Substitutions in a minibinder against alpha-ribazole phosphatase

Target, alpha-ribazole phosphatase from Urinicoccus: MKISLIRHGQSQANVEGVYASIDTPLTSLGQESLKFLAQKPPQGDLYVSPAKRAIQTAEGIFSRPGKIEDRLLEISYGALEGLTFSQSQDSYPQEVKTWLENPFDNGPPQGESIKQLLDRVEDLLHSWIQKDHDVVAVTHEGVIRAFLALAVGKKESYFNFFIENASLSSLRVEGGFTQILQINYK

Starting binder: NEMAEILFAFIHRYLKNPGFDLDDALKQMRRQARSYGLSEKEAEELVDAFIKLYEEKKKKKKEEEEEK

Here is the predicted structure of the unmutated complex.
Amino acid sequence: MKISLIRHGQSQANVEGVYASIDTPLTSLGQESLKFLAQKPPQGDLYVSPAKRAIQTAEGIFSRPGKIEDRLLEISYGALEGLTFSQSQDSYPQEVKTWLENPFDNGPPQGESIKQLLDRVEDLLHSWIQKDHDVVAVTHEGVIRAFLALAVGKKESYFNFFIENASLSSLRVEGGFTQILQINYK
Amino acid sequence: NEMAEILFAFIHRYLKNPGFDLDDALKQMRRQARSYGLSEKEAEELVDAFIKLYEEKKKKKKEEEEEK
């Protein structure tokens, strides 16, 4: 089976330099950047993160509704949502320091660790493998990095991936073996 | 958000493998900040945060060795 992963277009949080929330919308540039994928959308069962920016991205690419999938939500930044990086350090100095030193085991206040993200992405991947249908997912950088780290079989490789807005990354799963086909196709 | 993600990648890379050239790491961090569309102010803020964490980790490690 093939899994096609789309990172949402540029959002207002990207422009403002703040931690995004579920309601953060696409920018005008983010909307316009979807034309490439809209010309030849990847095929498969369509899943969409419940975040507004992912829903808007799916609507800009596909002429059909996708199924909302909560496990496709970006890593939760919890209490840091709406803050800049500097504001988060000022408001939660010790919590942010602990998080930055070991983000695999620690999350920001009321947020997720990378381990928690990897666990829910792995659970989702197993559920798609059992259905054995081609999948298209509209999601976020952290989720795509988690899929790629799982495909490599080394969870620490999470930080080795940079994923562009409005890009297509794809995997092939065959007999429990996962191959990376593309990263950042635009 | 994007600043935090860049910082994580570089902290993980350098704090776990401390043999890397700091000046080269800072150059790469600035380049990646620009590719994300961060301002020069944001890029220097990111660099300053990394230097603080890197130097703090070095001090802690040295203090632990002296106590043993």
């Amino acid at each position: 089976m093939k899994i096609s992963l789309i990172r949402h277009g540029q959002s207002q949080a990207n422009v403002e330099g703040v931690y995004a929330s579920i309601d953060t919308p696409l920018t005008s540039l983010g909307q316009e950047s979807l034309k490439f994928l809209a010309q030849k959308p990847p095929q498969g069962d369509l899943y969409v993160s419940p975040a507004k920016r992912a829903i808007q991205t799916a609507e800009g690419i596909f002429s059909r509704p996708g199924k909302i999938e909560d496990r496709l939500l970006e890593i939760s930044y919890g209490a840091l949502e709406g803050l800049t990086f500097s504001q988060s350090q000022d408001s939660y100095p010790q919590e942010v320091k602990t998080w930055l030193e070991n983000p695999f085991d620690n999350g920001p206040p009321q947020g997720e660790s990378i381990k928690q993200l990897l666990d829910r992405v792995e659970d989702l991947l197993h559920s798609w493998i059992q259905k054995d249908h081609d999948v298209v997912a509209v999601t976020h950088e952290g989720v795509i990095r988690a899929f790629l780290a799982l495909a490599v079989g080394k969870k620490e490789s999470y930080f080795n991936f940079f994923i562009e807005n409005a890009s297509l990354s794809s995997l092939r799963v065959e007999g429990g073996f996962t191959q990376i086909l593309q990263i950042n196709y635009k | 958000n994007e600043m935090a993600e860049i910082l994580f990648a570089f902290i993980h890379r350098y704090l776990k493998n401390p043999g890397f050239d700091l000046d080269d790491a800072l150059k790469q961090m600035r380049r990646q900040a620009r590719s994300y569309g961060l301002s020069e102010k944001e890029a220097e803020e990111l660099v300053d945060a990394f230097i603080k964490l890197y130097e703090e980790k070095k001090k802690k490690k040295k203090e632990e060795e002296e106590e043993k």

All structures and binding effects below are computed predictions; none of the binders was made or assayed.

Design 1. A9R+Y36W changed the starting binder in helices 1 and 2. A9 had packed against target F159, while Y36 had hydrogen-bonded to target E141 and rested on E141 and F162. Predicted affinity was about the same, and the starting binder remained the incumbent. Neither new side chain could be placed reliably, leaving the result unexplained.

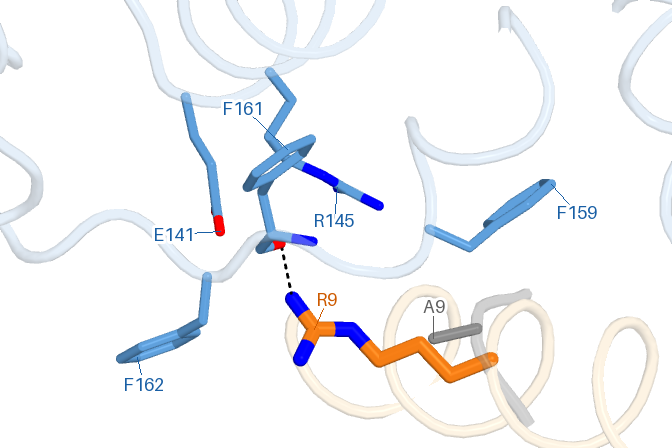
A9R, with the old side chain in gray, the new one in orange and target E141, R145, F159, F161 and F162 in blue. Dashes in these pictures mark polar contacts in a single prediction; the discussion ignores those that don't recur across predictions.

Design 2. A49R replaced a helix 3 alanine that lay against target F85. The design ranked worse and was dropped. The arginine's position was uncertain, but a long, charged side chain may fit poorly beside this aromatic ring.

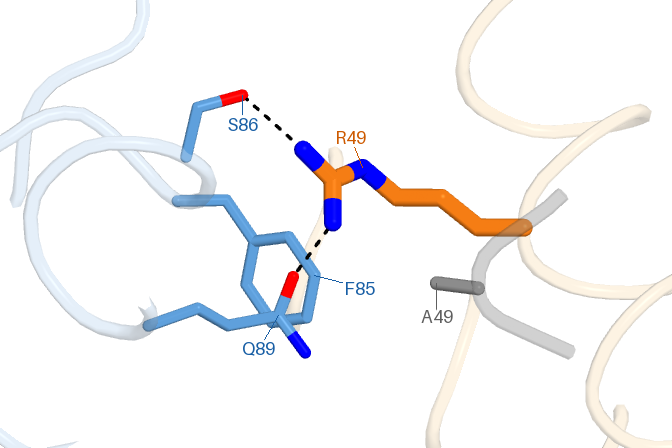
A49R with target F85, S86 and Q89.

Design 3. Y36R+E45L altered the tyrosine at target E141 and F162, and a helix 3 glutamate hydrogen-bonded to target S86. Predicted binding was essentially unchanged, so the incumbent stayed. R36 formed a salt bridge with E141 and still packed on F162, whereas L45 only grazed S86. The effects may have cancelled, or both may have been small.

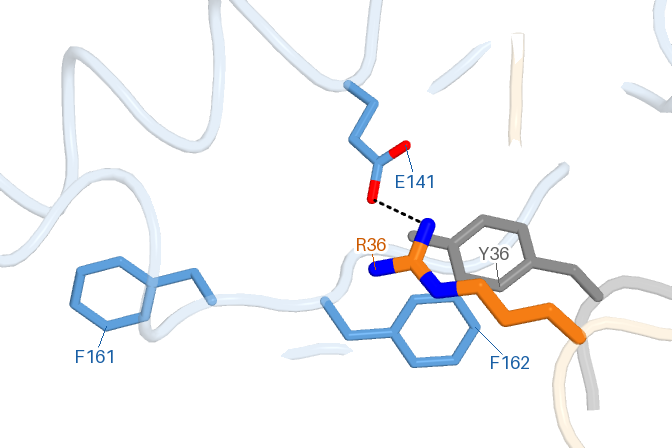
Y36R with target E141, F161 and F162.

Design 4. F8M exchanged the helix 1 phenylalanine that sat among target W99, L100, P103 and F159. Predicted affinity was much higher, and this design became the incumbent. M8 touched the same residues, which suggests that a flexible hydrophobic chain fitted the pocket better than a rigid ring.

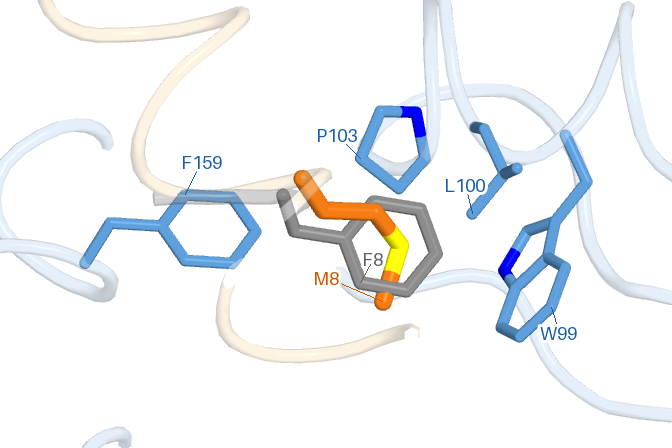
F8M with target W99, L100, P103 and F159.

Design 5. E5Q removed the charge from a helix 1 glutamate that made a hydrogen bond to target Y77 and a salt bridge with target R145. It ranked level with the incumbent and was not kept. Q5 hydrogen-bonded to both partners, so polar bonding appeared sufficient without the charge.

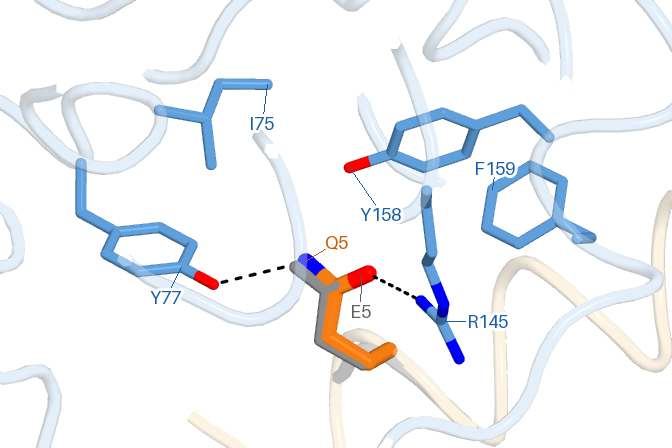
E5Q with target I75, Y77, R145, Y158 and F159.

Design 6. L7N put an amide in place of a helix 1 leucine packed against target F85. The result was a far poorer predicted binder and was discarded. N7 still touched F85, but a polar group probably made an inferior partner for the ring. Binder E5 also now lay near the like charges of target E74 and E141.

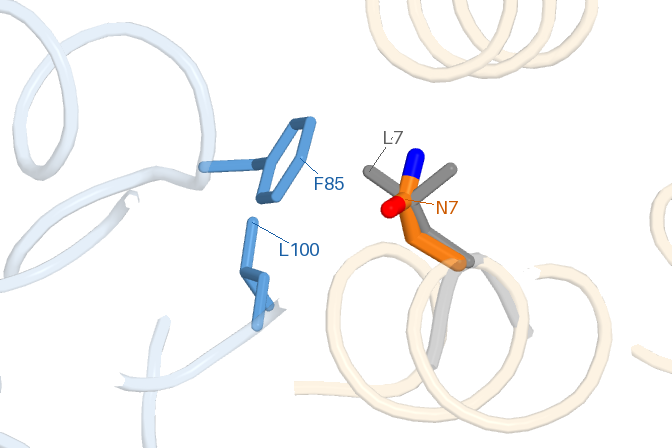
L7N with target F85 and L100.

Design 7. L15F enlarged a helix 1 residue that had no persistent contact with the target. It was predicted to improve binding and was carried forward. F15 had no persistent contact either, so the interface did not explain the gain.

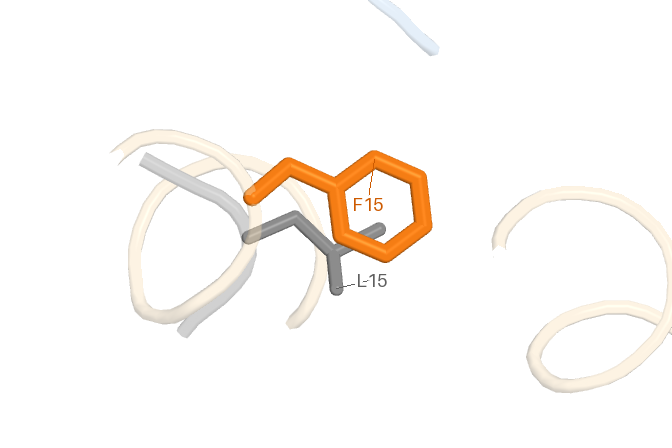
L15F, with no target residue near enough to be drawn.

Design 8. A9F introduced a ring where the binder's alanine met target F159. Predicted affinity was lower, and the incumbent stood. F9 still packed on F159 and binder L53 reached target E101, but binder E2 lost its hydrogen bond to target N14. The ring may have shifted helix 1, although size alone was a doubtful explanation, since arginine here had brought no net loss alongside Y36W.

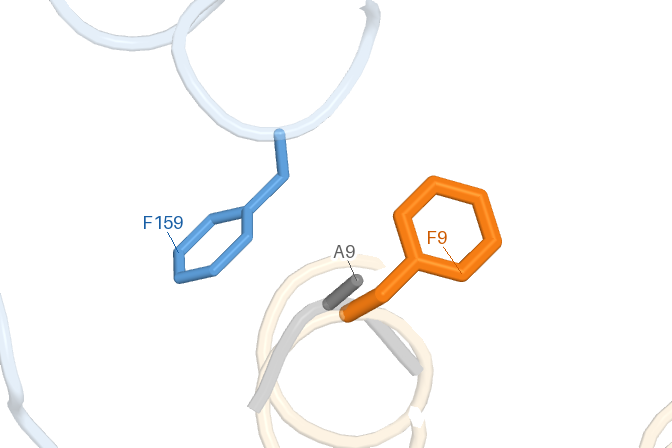
A9F with target F159.

Design 9. E2D+S35R shortened the helix 1 glutamate bonded to target N14 and replaced a helix 2 serine that skimmed target F162. The pair ranked better, and both substitutions entered the incumbent. D2 kept the N14 hydrogen bond, though close to the like charge of target E141, and R35 remained marginal to F162. These contacts offered no clear reason for the gain, and neither substitution could be credited alone.

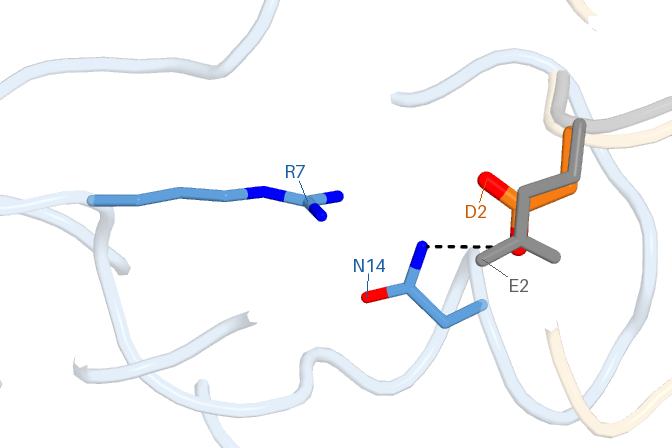
E2D with target R7 and N14.

Design 10. E45D+L53P changed helix 3, where E45 had lightly touched target F85 and S86, and L53 had packed on target K97. The design was predicted to impair binding severely and was rejected. D45 only brushed S86, P53 only brushed target E101, and binder I11 lost its packing on target L100. Proline may have disrupted the helix, but its effect was not separated from that of E45D.

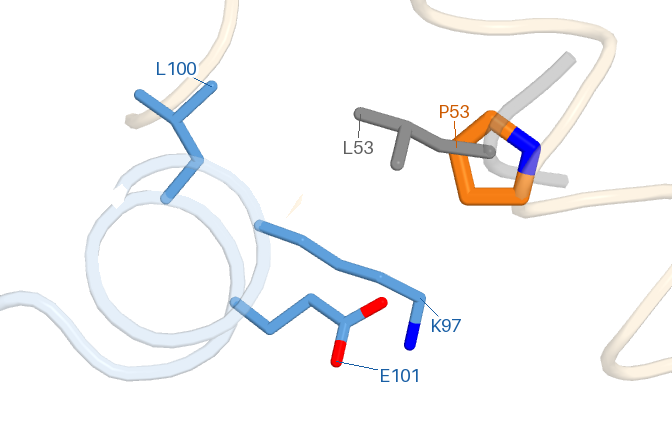
L53P with target K97, L100 and E101.

Design 11. I11A trimmed a helix 1 isoleucine that rested on target L100. This gave a poorer predicted binder, which was set aside. A11 scarcely reached L100, and binder N1 lost contact with target V18. New packing by binder L53 and E56, on target E101 and K97 respectively, apparently did not make up for the lost hydrophobic contact.

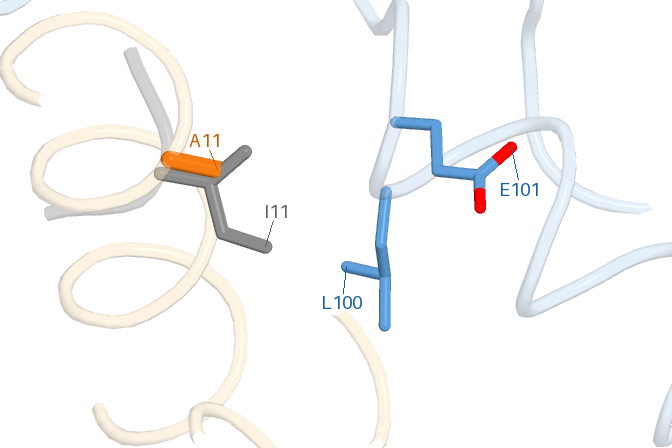
I11A with target L100 and E101.

Design 12. M3V+A49T altered residues in helices 1 and 3 that both packed on target F85. Predicted affinity was higher, making this the new incumbent. V3 and T49 both stayed on F85, while binder N1 no longer packed on target V18. Compact, branched side chains may have fitted the ring more closely, though their separate contributions were unknown.

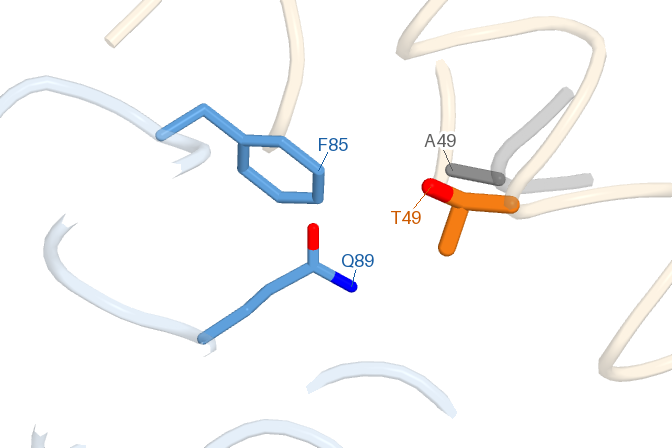
A49T with target F85 and Q89.

Design 13. N1K replaced the binder's terminal loop residue, which had packed on target Y19, hydrogen-bonded to the backbone of target G17 and bonded through its own backbone to target Y77. The design ranked worse and was not retained. K1 kept the Y19 contact but lost those hydrogen bonds and approached the positive charge of target R7. Binder Y36 also lost its hydrogen bonds to target E141 and R145. Repulsion and weaker polar anchoring were plausible causes.

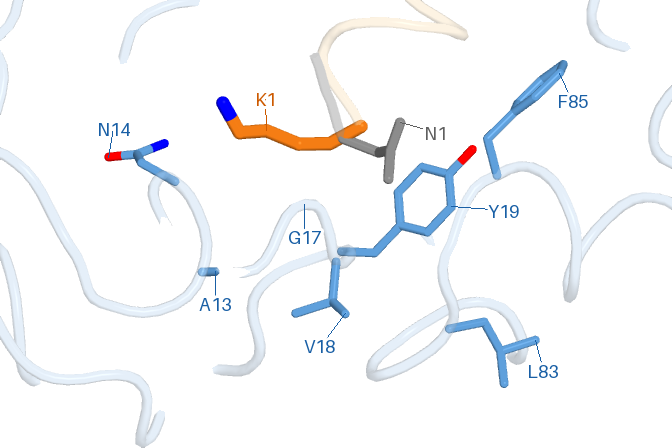
N1K with target A13, N14, G17, V18, Y19, L83 and F85.

Design 14. E5L+E56R replaced the glutamate bonded to target Y77 and R145, along with a helix 3 glutamate near the like charge of target E101. Predicted affinity was lower, leaving the incumbent in place. L5 packed on target R145 and F159 without polar bonds, and binder N1 lost its backbone bond to Y77. R56 traded one unfavorable neighbor for another, target K97. Either substitution could have caused the decline.

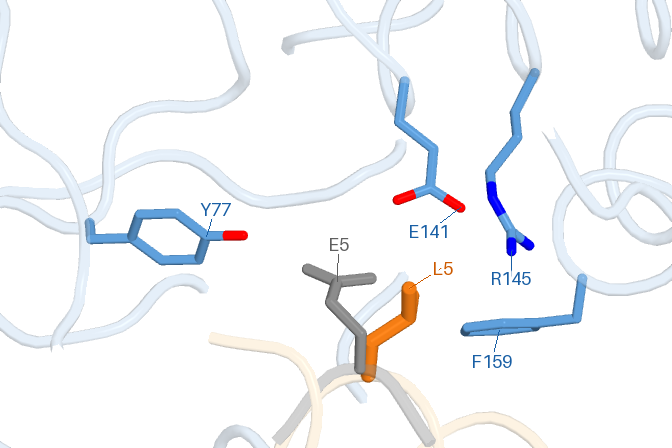
E5L with target Y77, E141, R145 and F159.

Design 15. N1Q+L7Y lengthened the asparagine at target G17, Y19 and Y77, and replaced the leucine then packed on target F85 and L100. The combination ranked far worse and was dropped. Q1 preserved the hydrogen bonds and packed more widely, but Y7 kept L100 while losing F85. Binder A4, I11 and L53 lost their packing on target W99, L100 and K97, respectively. Tyrosine may have been too bulky, although it was not tried alone.

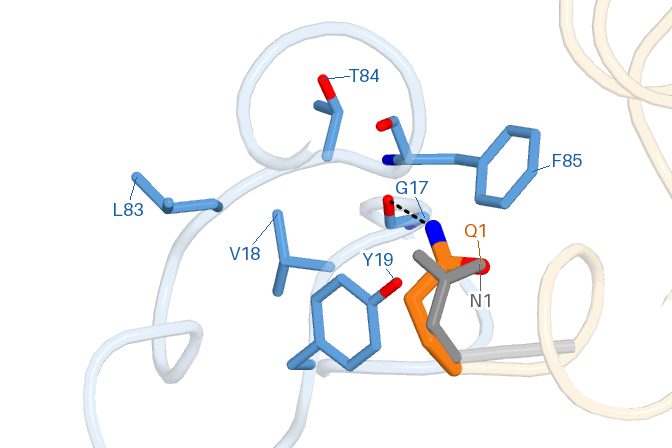
N1Q with target G17, V18, Y19, L83, T84 and F85.

Design 16. M8T placed a shorter, more polar residue in the pocket formed by target W99, L100, P103 and F159. It was predicted to impair binding, so methionine stayed. T8 reached only L100 and P103. Binder H12 lost target F104 and its bond to the E156 backbone, and binder N1 lost its bond to target Y77. Threonine probably left the pocket underfilled.

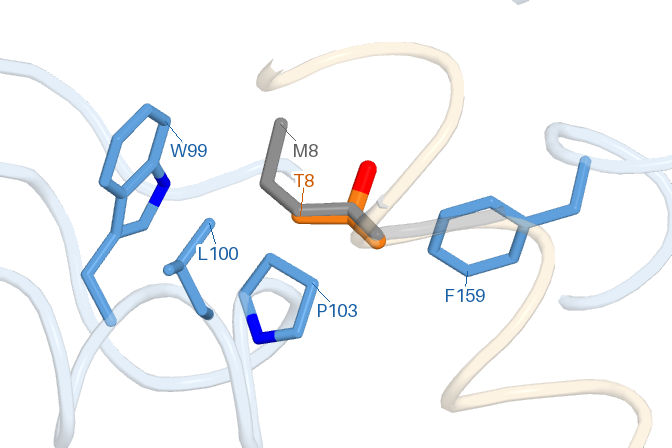
M8T with target W99, L100, P103 and F159.

Design 17. L7D introduced a charge at the leucine between target F85 and L100. Predicted affinity was much lower, and the incumbent was retained. D7 lost L100 and hardly met F85, while binder N1 lost its bond to target Y77. A new hydrogen bond from binder T49 to target Q89 did not compensate. As with asparagine, a short polar side chain seemed ill suited to this hydrophobic surface.

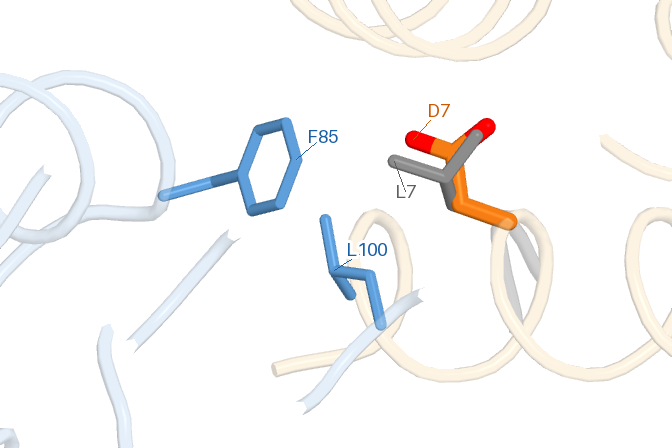
L7D with target F85 and L100.

The best binder overall was design 12, carrying E2D+M3V+F8M+L15F+S35R+A49T. It ranked far better than the starting binder, and its interface was modelled with confidence.

Final binder: NDVAEILMAFIHRYFKNPGFDLDDALKQMRRQARRYGLSEKEAEELVDTFIKLYEEKKKKKKEEEEEK

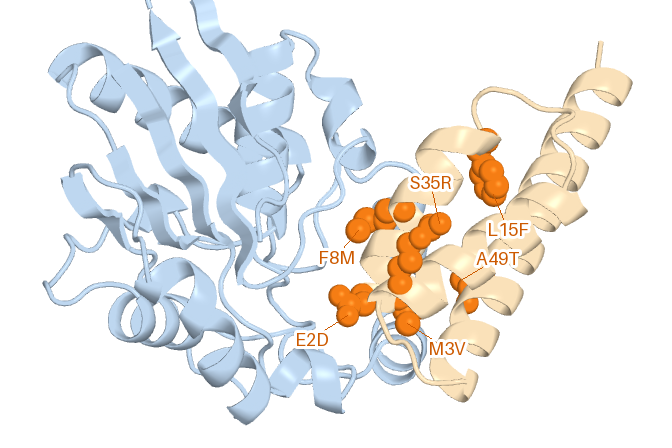
The final complex, with the target in pale blue, the binder in pale orange and side chains that differ from the start as orange spheres.

The predictions favored a hydrophobic face on binder helix 1. Position 8 needed a long, flexible side chain for target W99, L100, P103 and F159, with methionine preferred to phenylalanine or threonine. Leucine at 7 covered target F85 and L100, and isoleucine at 11 added to the L100 contact. Binder V3 and T49, favored as a pair, flanked F85. The gains from L15F and E2D+S35R had no clear explanation at the interface.

Around this core, the preferred designs kept polar bonds from binder N1 to target G17 and Y77, D2 to N14, H12 to the E156 backbone, and Y36 to E141 and R145. Glutamate or glutamine at binder position 5 served target Y77 and R145 about equally well. The predictions argued against asparagine or aspartate at binder position 7, lysine at 1, phenylalanine at 9, alanine at 11 and arginine at 49. Leucine at 5, tyrosine at 7, proline at 53 and arginine at 56 were also suspect, though each was seen only alongside another substitution.